# A nanobody interface with a DUF6883 protein

A lysine sits next to a proline in a helix of the target, a DUF6883 domain-containing protein from Methylobacterium. Around it, the binding site mixes arginines with aromatic and aliphatic side chains.

Target sequence: MNPAKIVGYLLNLHHALGGPKAQFFLAFGFSVSDPETLGRAILDHAVPDHFAGRVVGKAGDIRLVYAGPIRTPDGRNPRIRTVWLAEAHNTARFITAYPDR

Starting nanobody: QVQLVESGGGLVQAGDSLTLSCAASGRTSSIYTMGWFRQHPGKEREFVASIDLSEGFTYYADSVKGRFTISRDDVKNMVYLQMNSLKPEDTAVYYCAAAGPGADIDDADDYNYWGQGTQVTVSS

A model of the two together, with the target as the first chain:
């Protein structure tokens, strides 16, 4: 999928704040009591200037990788990667985030 | 092209500690995350812990948080799982796994490389 053709970025905050992924975000000052701040930060990270390429998942699915700083409440603004599943209808669904290498 | 070999499993009693080790070899520059999954009899593999290979952030399943610690030794290409306060419910085959970029850290289906598994049995 060409990222310029994406018409929507889908983010399930329960998924992003569920289990192990929450531990990553909480370490940078995000709070479970203010999930909209996390959601905005993740969505704002997936911009064309951060696009870093595509990877193919184990099942043959296409994943879009964005790399760059994310704005965090504690101000550290670390460089991270966000990963998005390319889906039908030119949409991308948030999968995960981790430190940029 | 990446090989993972676990060691350290065994039979212990409830309350004991055990350390699992995972040696990685091959083209390890292609992996971004290493972790541990476990499989209880008759069930699917479940996430236990993972560590990212750049900054060293650690991630834990709720059922093991506070009792298990994942760590790494970059010089030796080793990842360890220190398991404290073991319970009979921790009885499982433990698998070391590794993933390249883009993997969801707690989704076994996203991990490309797997060890053979090592049995941990915790008797009451």

All structures and binding effects here are predicted from modelled interfaces, and none is measured. Numbering is sequential along each chain and follows no antibody scheme. Each step swaps binder residues in the best design so far, the incumbent.

## The target's helix and strand face

Binder Tyr32 rests against target Tyr98 and Arg101, and binder Ile105 against target Pro20 and Lys21. Is Y32H/I105W predicted to make this nanobody a weaker binder?

No, a stronger one is predicted, and it becomes the incumbent. Trp105 keeps the helix packing and hydrogen-bonds to target Thr96 and the Ala97 backbone, while His32 has no steady partner. An indole offers both broad surface and a hydrogen-bond donor, which may explain the gain, though neither swap is tested alone.

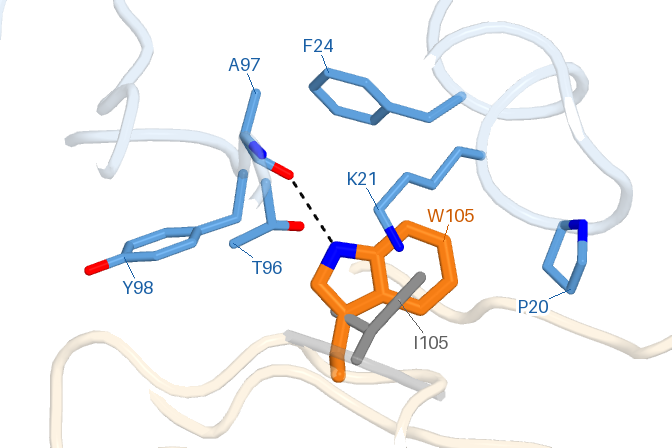
I105W near target Pro20, Lys21, Thr96 and Ala97, with the old side chain gray, the new one orange and target residues blue. These views use one predicted model apiece and draw its polar contacts as dashes; the text goes by what most predictions agree on, which may be fewer bonds.

Binder Asp110, in CDR3, forms a salt bridge with target Arg63. Is D110T predicted to be affinity-enhancing, affinity-reducing or affinity-neutral?

Strongly affinity-reducing in the prediction, with no reliable bound arrangement. Neutral threonine probably cannot replace the charge pairing.

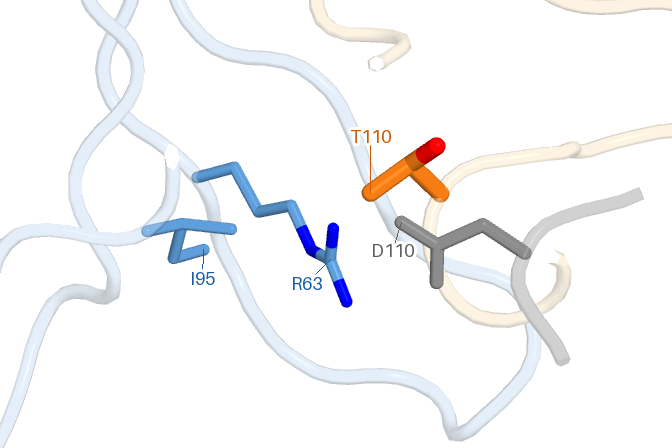
D110T beside target Arg63 and Ile95.

Binder Ala103 grazes target Arg63 and Thr96, while binder Asp110 pairs with that arginine. Would one expect A103L/D110G to bind less well than the incumbent?

Yes, much weaker binding is expected, and the variant cannot be placed with confidence. The missing salt bridge is again a likely cause, though leucine's bulk may contribute.

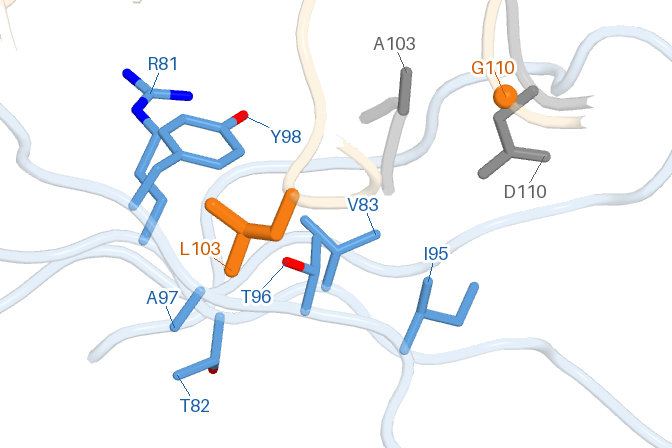
A103L/D110G laid onto the incumbent's pose, near target Val83, Ile95 and Thr96.

## The target's C-terminal stretch

Binder Glu55 forms a salt bridge with target Arg101. Binder Pro101 and Asn112 only brush target Val55 and Lys58, respectively. Does E55L/P101E/N112Q weaken predicted binding?

No, predicted binding strengthens, and all three swaps carry forward. Leu55 lies against target Pro99 and Asp100, and Gln112 against target Lys58. Glu101 gains a salt bridge to target Arg81 and a hydrogen bond to target Tyr98, which binder His32 now also touches. The new charge pair and nonpolar packing plausibly outweigh the lost bridge, but their shares are unknown.

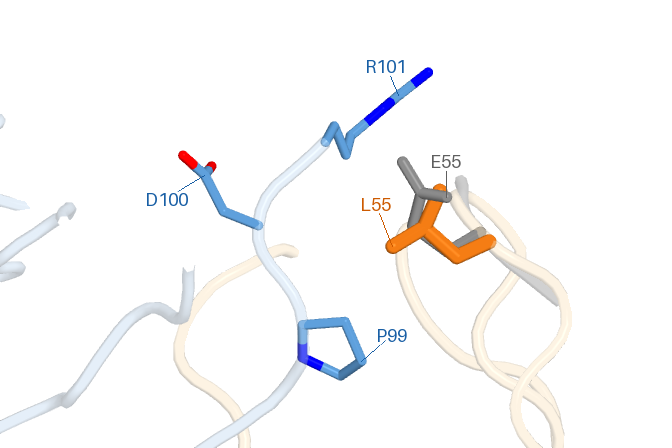
E55L beside target Pro99, Asp100 and Arg101.

Binder His32 and Glu101 both meet target Tyr98, and Glu101 also pairs with target Arg81. Does H32Y/E101I count as enhancing, reducing or neutral for predicted affinity?

Sharply reducing, with no dependable pose in the model. Isoleucine can make neither of glutamate's polar bonds, a likely cost, although the restored tyrosine may also matter.

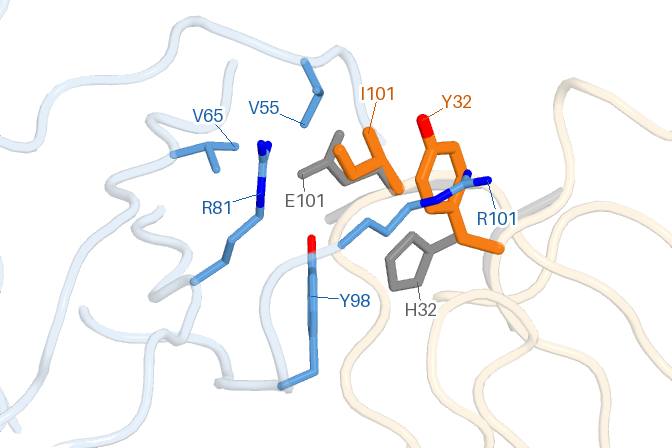
H32Y/E101I overlaid on the incumbent's pose, with target Val55, Arg81, Tyr98 and Arg101.

## The CDR3 tip and CDR2

Binder Asp104 and Asp106 both form salt bridges with target Lys21. Asp104 also touches target Ile95 and hydrogen-bonds to Thr96, while Asp106 leans on target Pro20. Is D104Y/D106N expected to bind less well than the incumbent?

Yes, far weaker binding is predicted, and the pose is uncertain. Removing both negative charges probably leaves the lysine poorly matched.

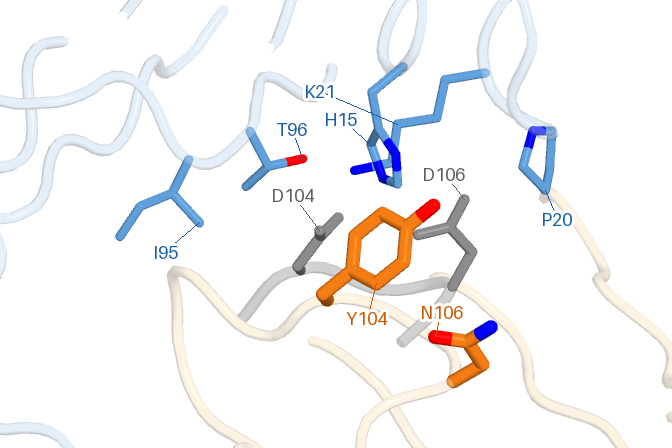
D104Y/D106N near target Pro20, Lys21 and Thr96.

In CDR2, Ser54 skims target Arg101, Leu55 meets target Pro99 and Asp100, and Phe57 also touches that proline. Is S54N/L55D/F57K predicted to make a weaker binder?

Yes, a much weaker one is predicted, without a convincing complex. Putting charges where nonpolar side chains cover the proline may be responsible.

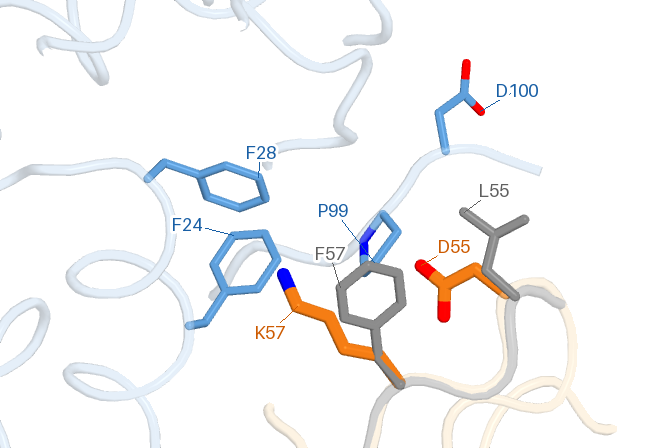
L55D/F57K laid onto the incumbent's pose, near target Phe24, Phe28, Pro99 and Asp100.

Binder Asp104 and Asp106 share target Lys21. Is D104R/D106E enhancing, reducing or neutral for computed affinity?

Strongly reducing, by prediction, and no trustworthy pose emerges. Glutamate preserves the charge at 106, but arginine at 104 probably meets repulsion from target Lys21 and Arg63.

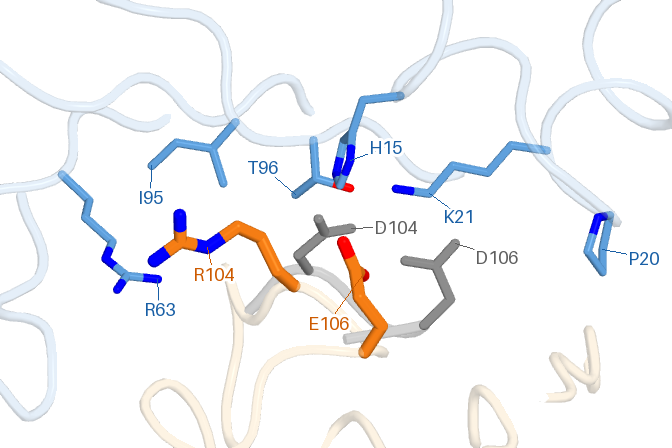
D104R/D106E near target Pro20, Lys21 and Arg63.

Binder Asp104 pairs with target Lys21, and binder Asp110 with target Arg63. Would D104Y/D110Q be expected to bind less well than the incumbent?

Yes, much poorer binding is expected, with the placement unresolved. The likely cost is that each basic residue loses an acidic partner.

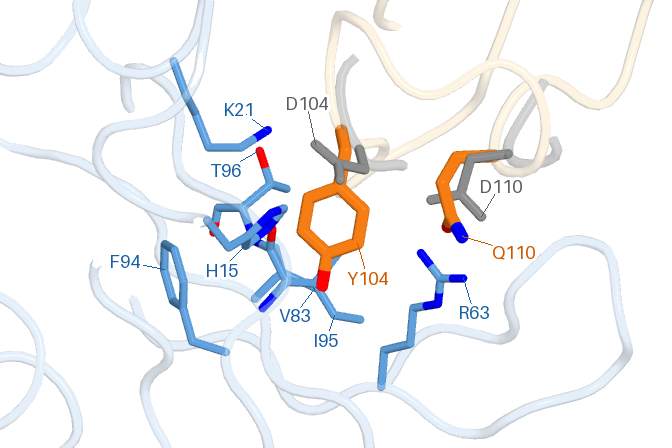
D104Y/D110Q overlaid on the incumbent's pose, with target Lys21, Arg63 and Ile95.

Does D104N/D106R, which replaces the binder aspartates paired with target Lys21, weaken modelled binding?

Yes, predicted binding falls steeply, and the model settles on no clear pose. Asparagine keeps aspartate's shape without its charge, and arginine may repel the lysine.

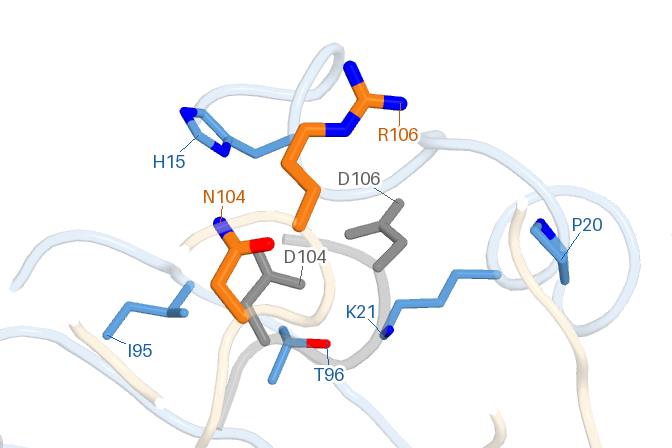
D104N/D106R near target His15, Pro20 and Lys21.

Besides its polar bonds to target Lys21 and Thr96, binder Asp104 contacts the target's nonpolar Ile95. Would D104V enhance predicted affinity, reduce it or leave it alone?

Computed affinity drops greatly, and no secure pose remains. This lone swap shows that position 104 matters in its own right, probably because nonpolar packing cannot replace aspartate's bonds.

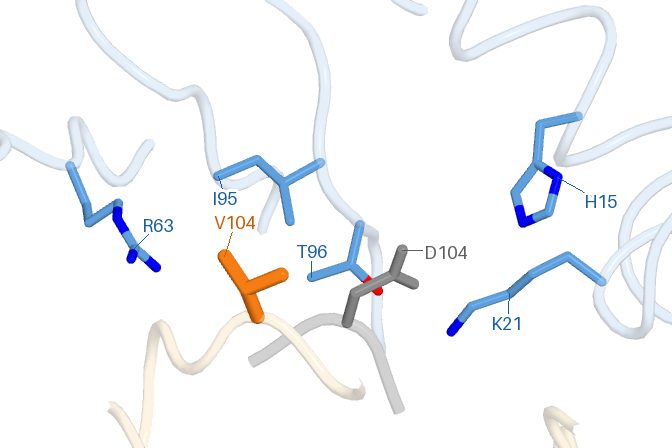
D104V among target Lys21, Ile95 and Thr96.

## The CDR3 flanks and neighbouring contacts

Binder Tyr111 hydrogen-bonds through its backbone to target Lys58. Is Y111Q expected to bind less well than the incumbent?

No, better binding is predicted, and this variant becomes the incumbent. Gln111 keeps the backbone bond. Elsewhere, binder Ile31, Asp52 and Ser54 gain contacts with target Arg101, Pro99 and Asp100, respectively, while binder Phe57 leaves that proline. The nanobody may settle differently, but the local contacts do not explain the gain.

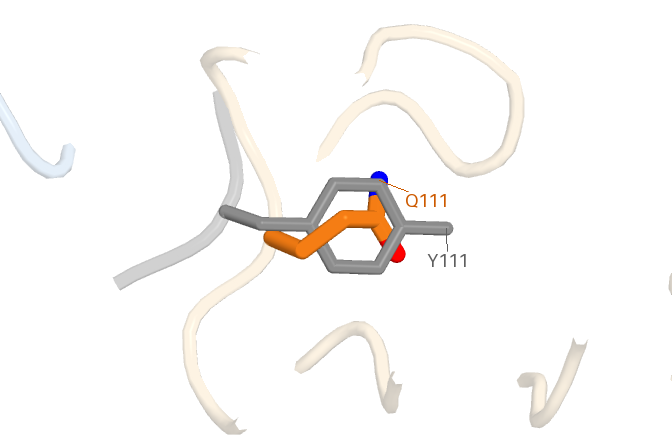
Y111Q, with no target residue close enough to draw.

The backbone of binder Gly102 hydrogen-bonds to target Arg63 and Tyr98. Binder Asp109 grazes target Lys58, and binder Asp110 pairs with Arg63. Is G102D/D109H/D110E predicted to make a weaker binder?

Yes, far weaker in the prediction, with no credible pose. A side chain at 102 may disturb the backbone bonds, and the longer acid at 110 may fit poorly.

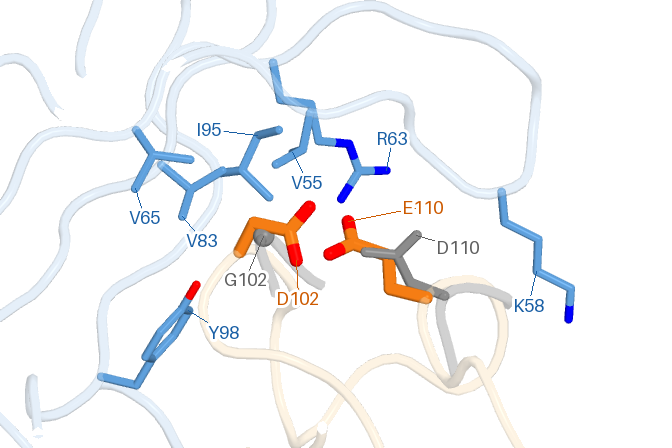
G102D/D110E laid onto the incumbent's pose, near target Lys58, Arg63 and Tyr98.

Binder Phe57 now lies against target Ala27 and Phe28, while binder Asp104 still bonds to target Lys21 and Thr96. Is F57Y/D104G modelled as affinity-enhancing, affinity-reducing or neutral?

It is predicted to be affinity-reducing. Tyr57 stays on Phe28 and hydrogen-bonds to target Arg76, but Gly104 hardly reaches the target, and binder Trp105 loses its bond to Thr96. The losses around 104 probably outweigh the new bond.

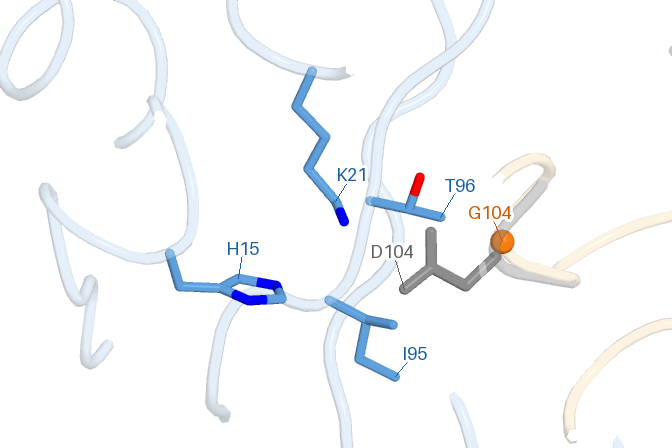
D104G near target Lys21, Ile95 and Thr96.

Binder Ser54 hydrogen-bonds to the target's Asp100 backbone, binder Tyr59 rests on target Gln23 and Phe24, and binder Asp104 pairs with target Lys21. Would S54R/Y59R/D104E be expected to bind less well than the incumbent?

Yes, much weaker binding is expected, and the pose is doubtful. Added arginines may suit this basic site poorly, and glutamate may be too long at 104, but the effects cannot be separated.

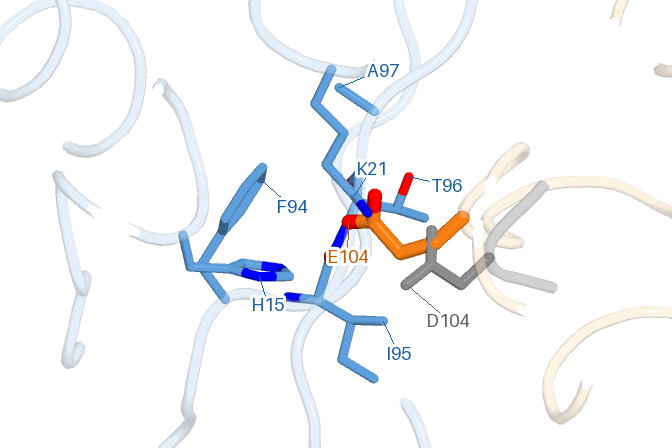
D104E overlaid on the incumbent's pose, with target Lys21, Ile95 and Thr96.

## Backbone contacts in CDR1 and CDR3

Binder Ser29 and Ile31 both hydrogen-bond through their backbones to target Arg101. Does S29G/I31M weaken computed binding?

No, predicted binding is about the same, and the incumbent stays. Gly29 only brushes the arginine and Met31 has no lasting contact, suggesting that these bonds contribute little.

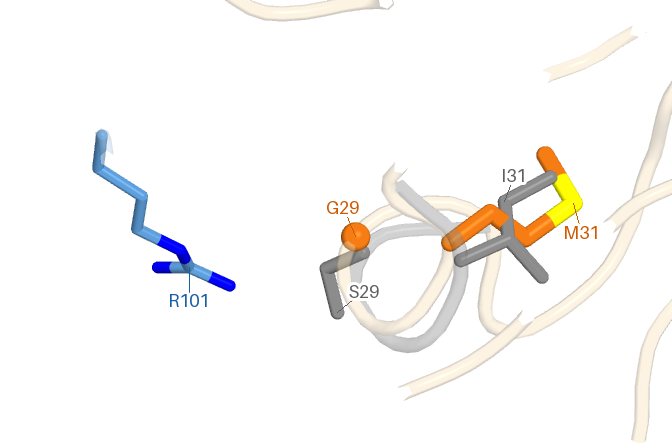
S29G/I31M beside target Arg101.

Binder Gly102 offers its backbone to target Arg63 and Tyr98. Is G102L enhancing, reducing or neutral for predicted affinity?

Heavily reducing, as computed, with no well-defined complex. Glycine probably allows a close approach or a backbone shape that larger residues cannot manage.

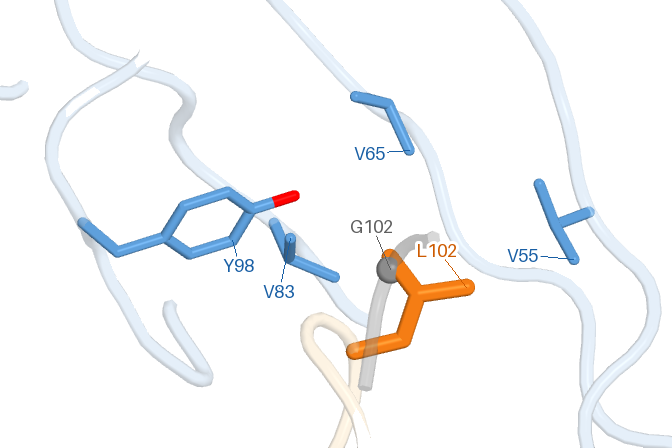
G102L among target Val55, Val65, Val83 and Tyr98.

Binder Ser30 makes only glancing contact with target Arg101. Is S30P expected to bind less well than the incumbent?

No, comparable binding is predicted, and the swap is not kept. Pro30 has no steady partner and binder Ile31 loses its backbone bond to Arg101, again suggesting a tolerant edge.

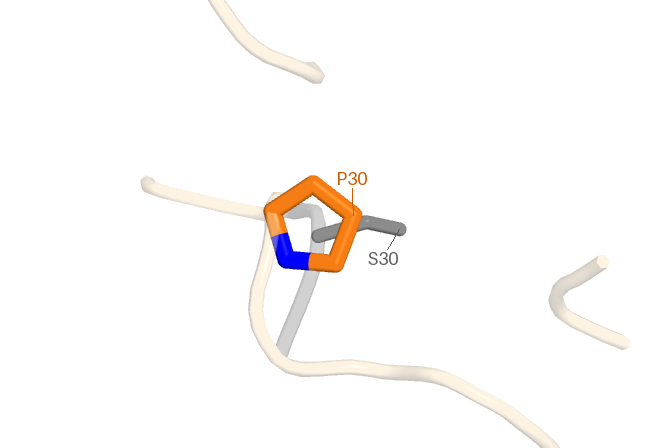
S30P, with no target residue near enough to draw.

## What the target wants from a binder

The best design carries Y32H/E55L/P101E/I105W/Y111Q/N112Q. It is predicted to bind far better than the start, with a confidently modelled interface.

Final sequence: QVQLVESGGGLVQAGDSLTLSCAASGRTSSIHTMGWFRQHPGKEREFVASIDLSLGFTYYADSVKGRFTISRDDVKNMVYLQMNSLKPEDTAVYYCAAAGEGADWDDADDQQYWGQGTQVTVSS

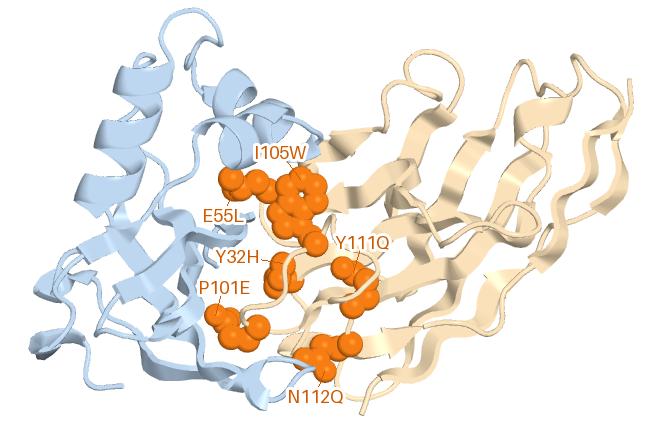
The final complex, with the target pale blue, the binder pale orange and side chains that differ from the start as orange spheres.

The predictions favor an acidic CDR3 matched to the target's basic residues: binder Glu101 to Arg81, binder Asp104 and Asp106 to Lys21, and binder Asp110 to Arg63. Single swaps support keeping Asp104, Asp110 and the compact Gly102, and favor glutamine over tyrosine at 111 for reasons that remain unclear.

Support for Glu101 and Asp106 comes only from combined swaps. The same holds for binder Trp105, spanning the target's helix and strand, and for the nonpolar surfaces of binder Leu55, Phe57 and Tyr59 against target Pro99, Phe28 and Phe24, respectively.

Binder positions 29 to 31 appear tolerant. The predictions argue against neutralizing or reversing the CDR3 acids that form salt bridges, adding bulk at 102, or putting charges in place of CDR2's nonpolar contacts.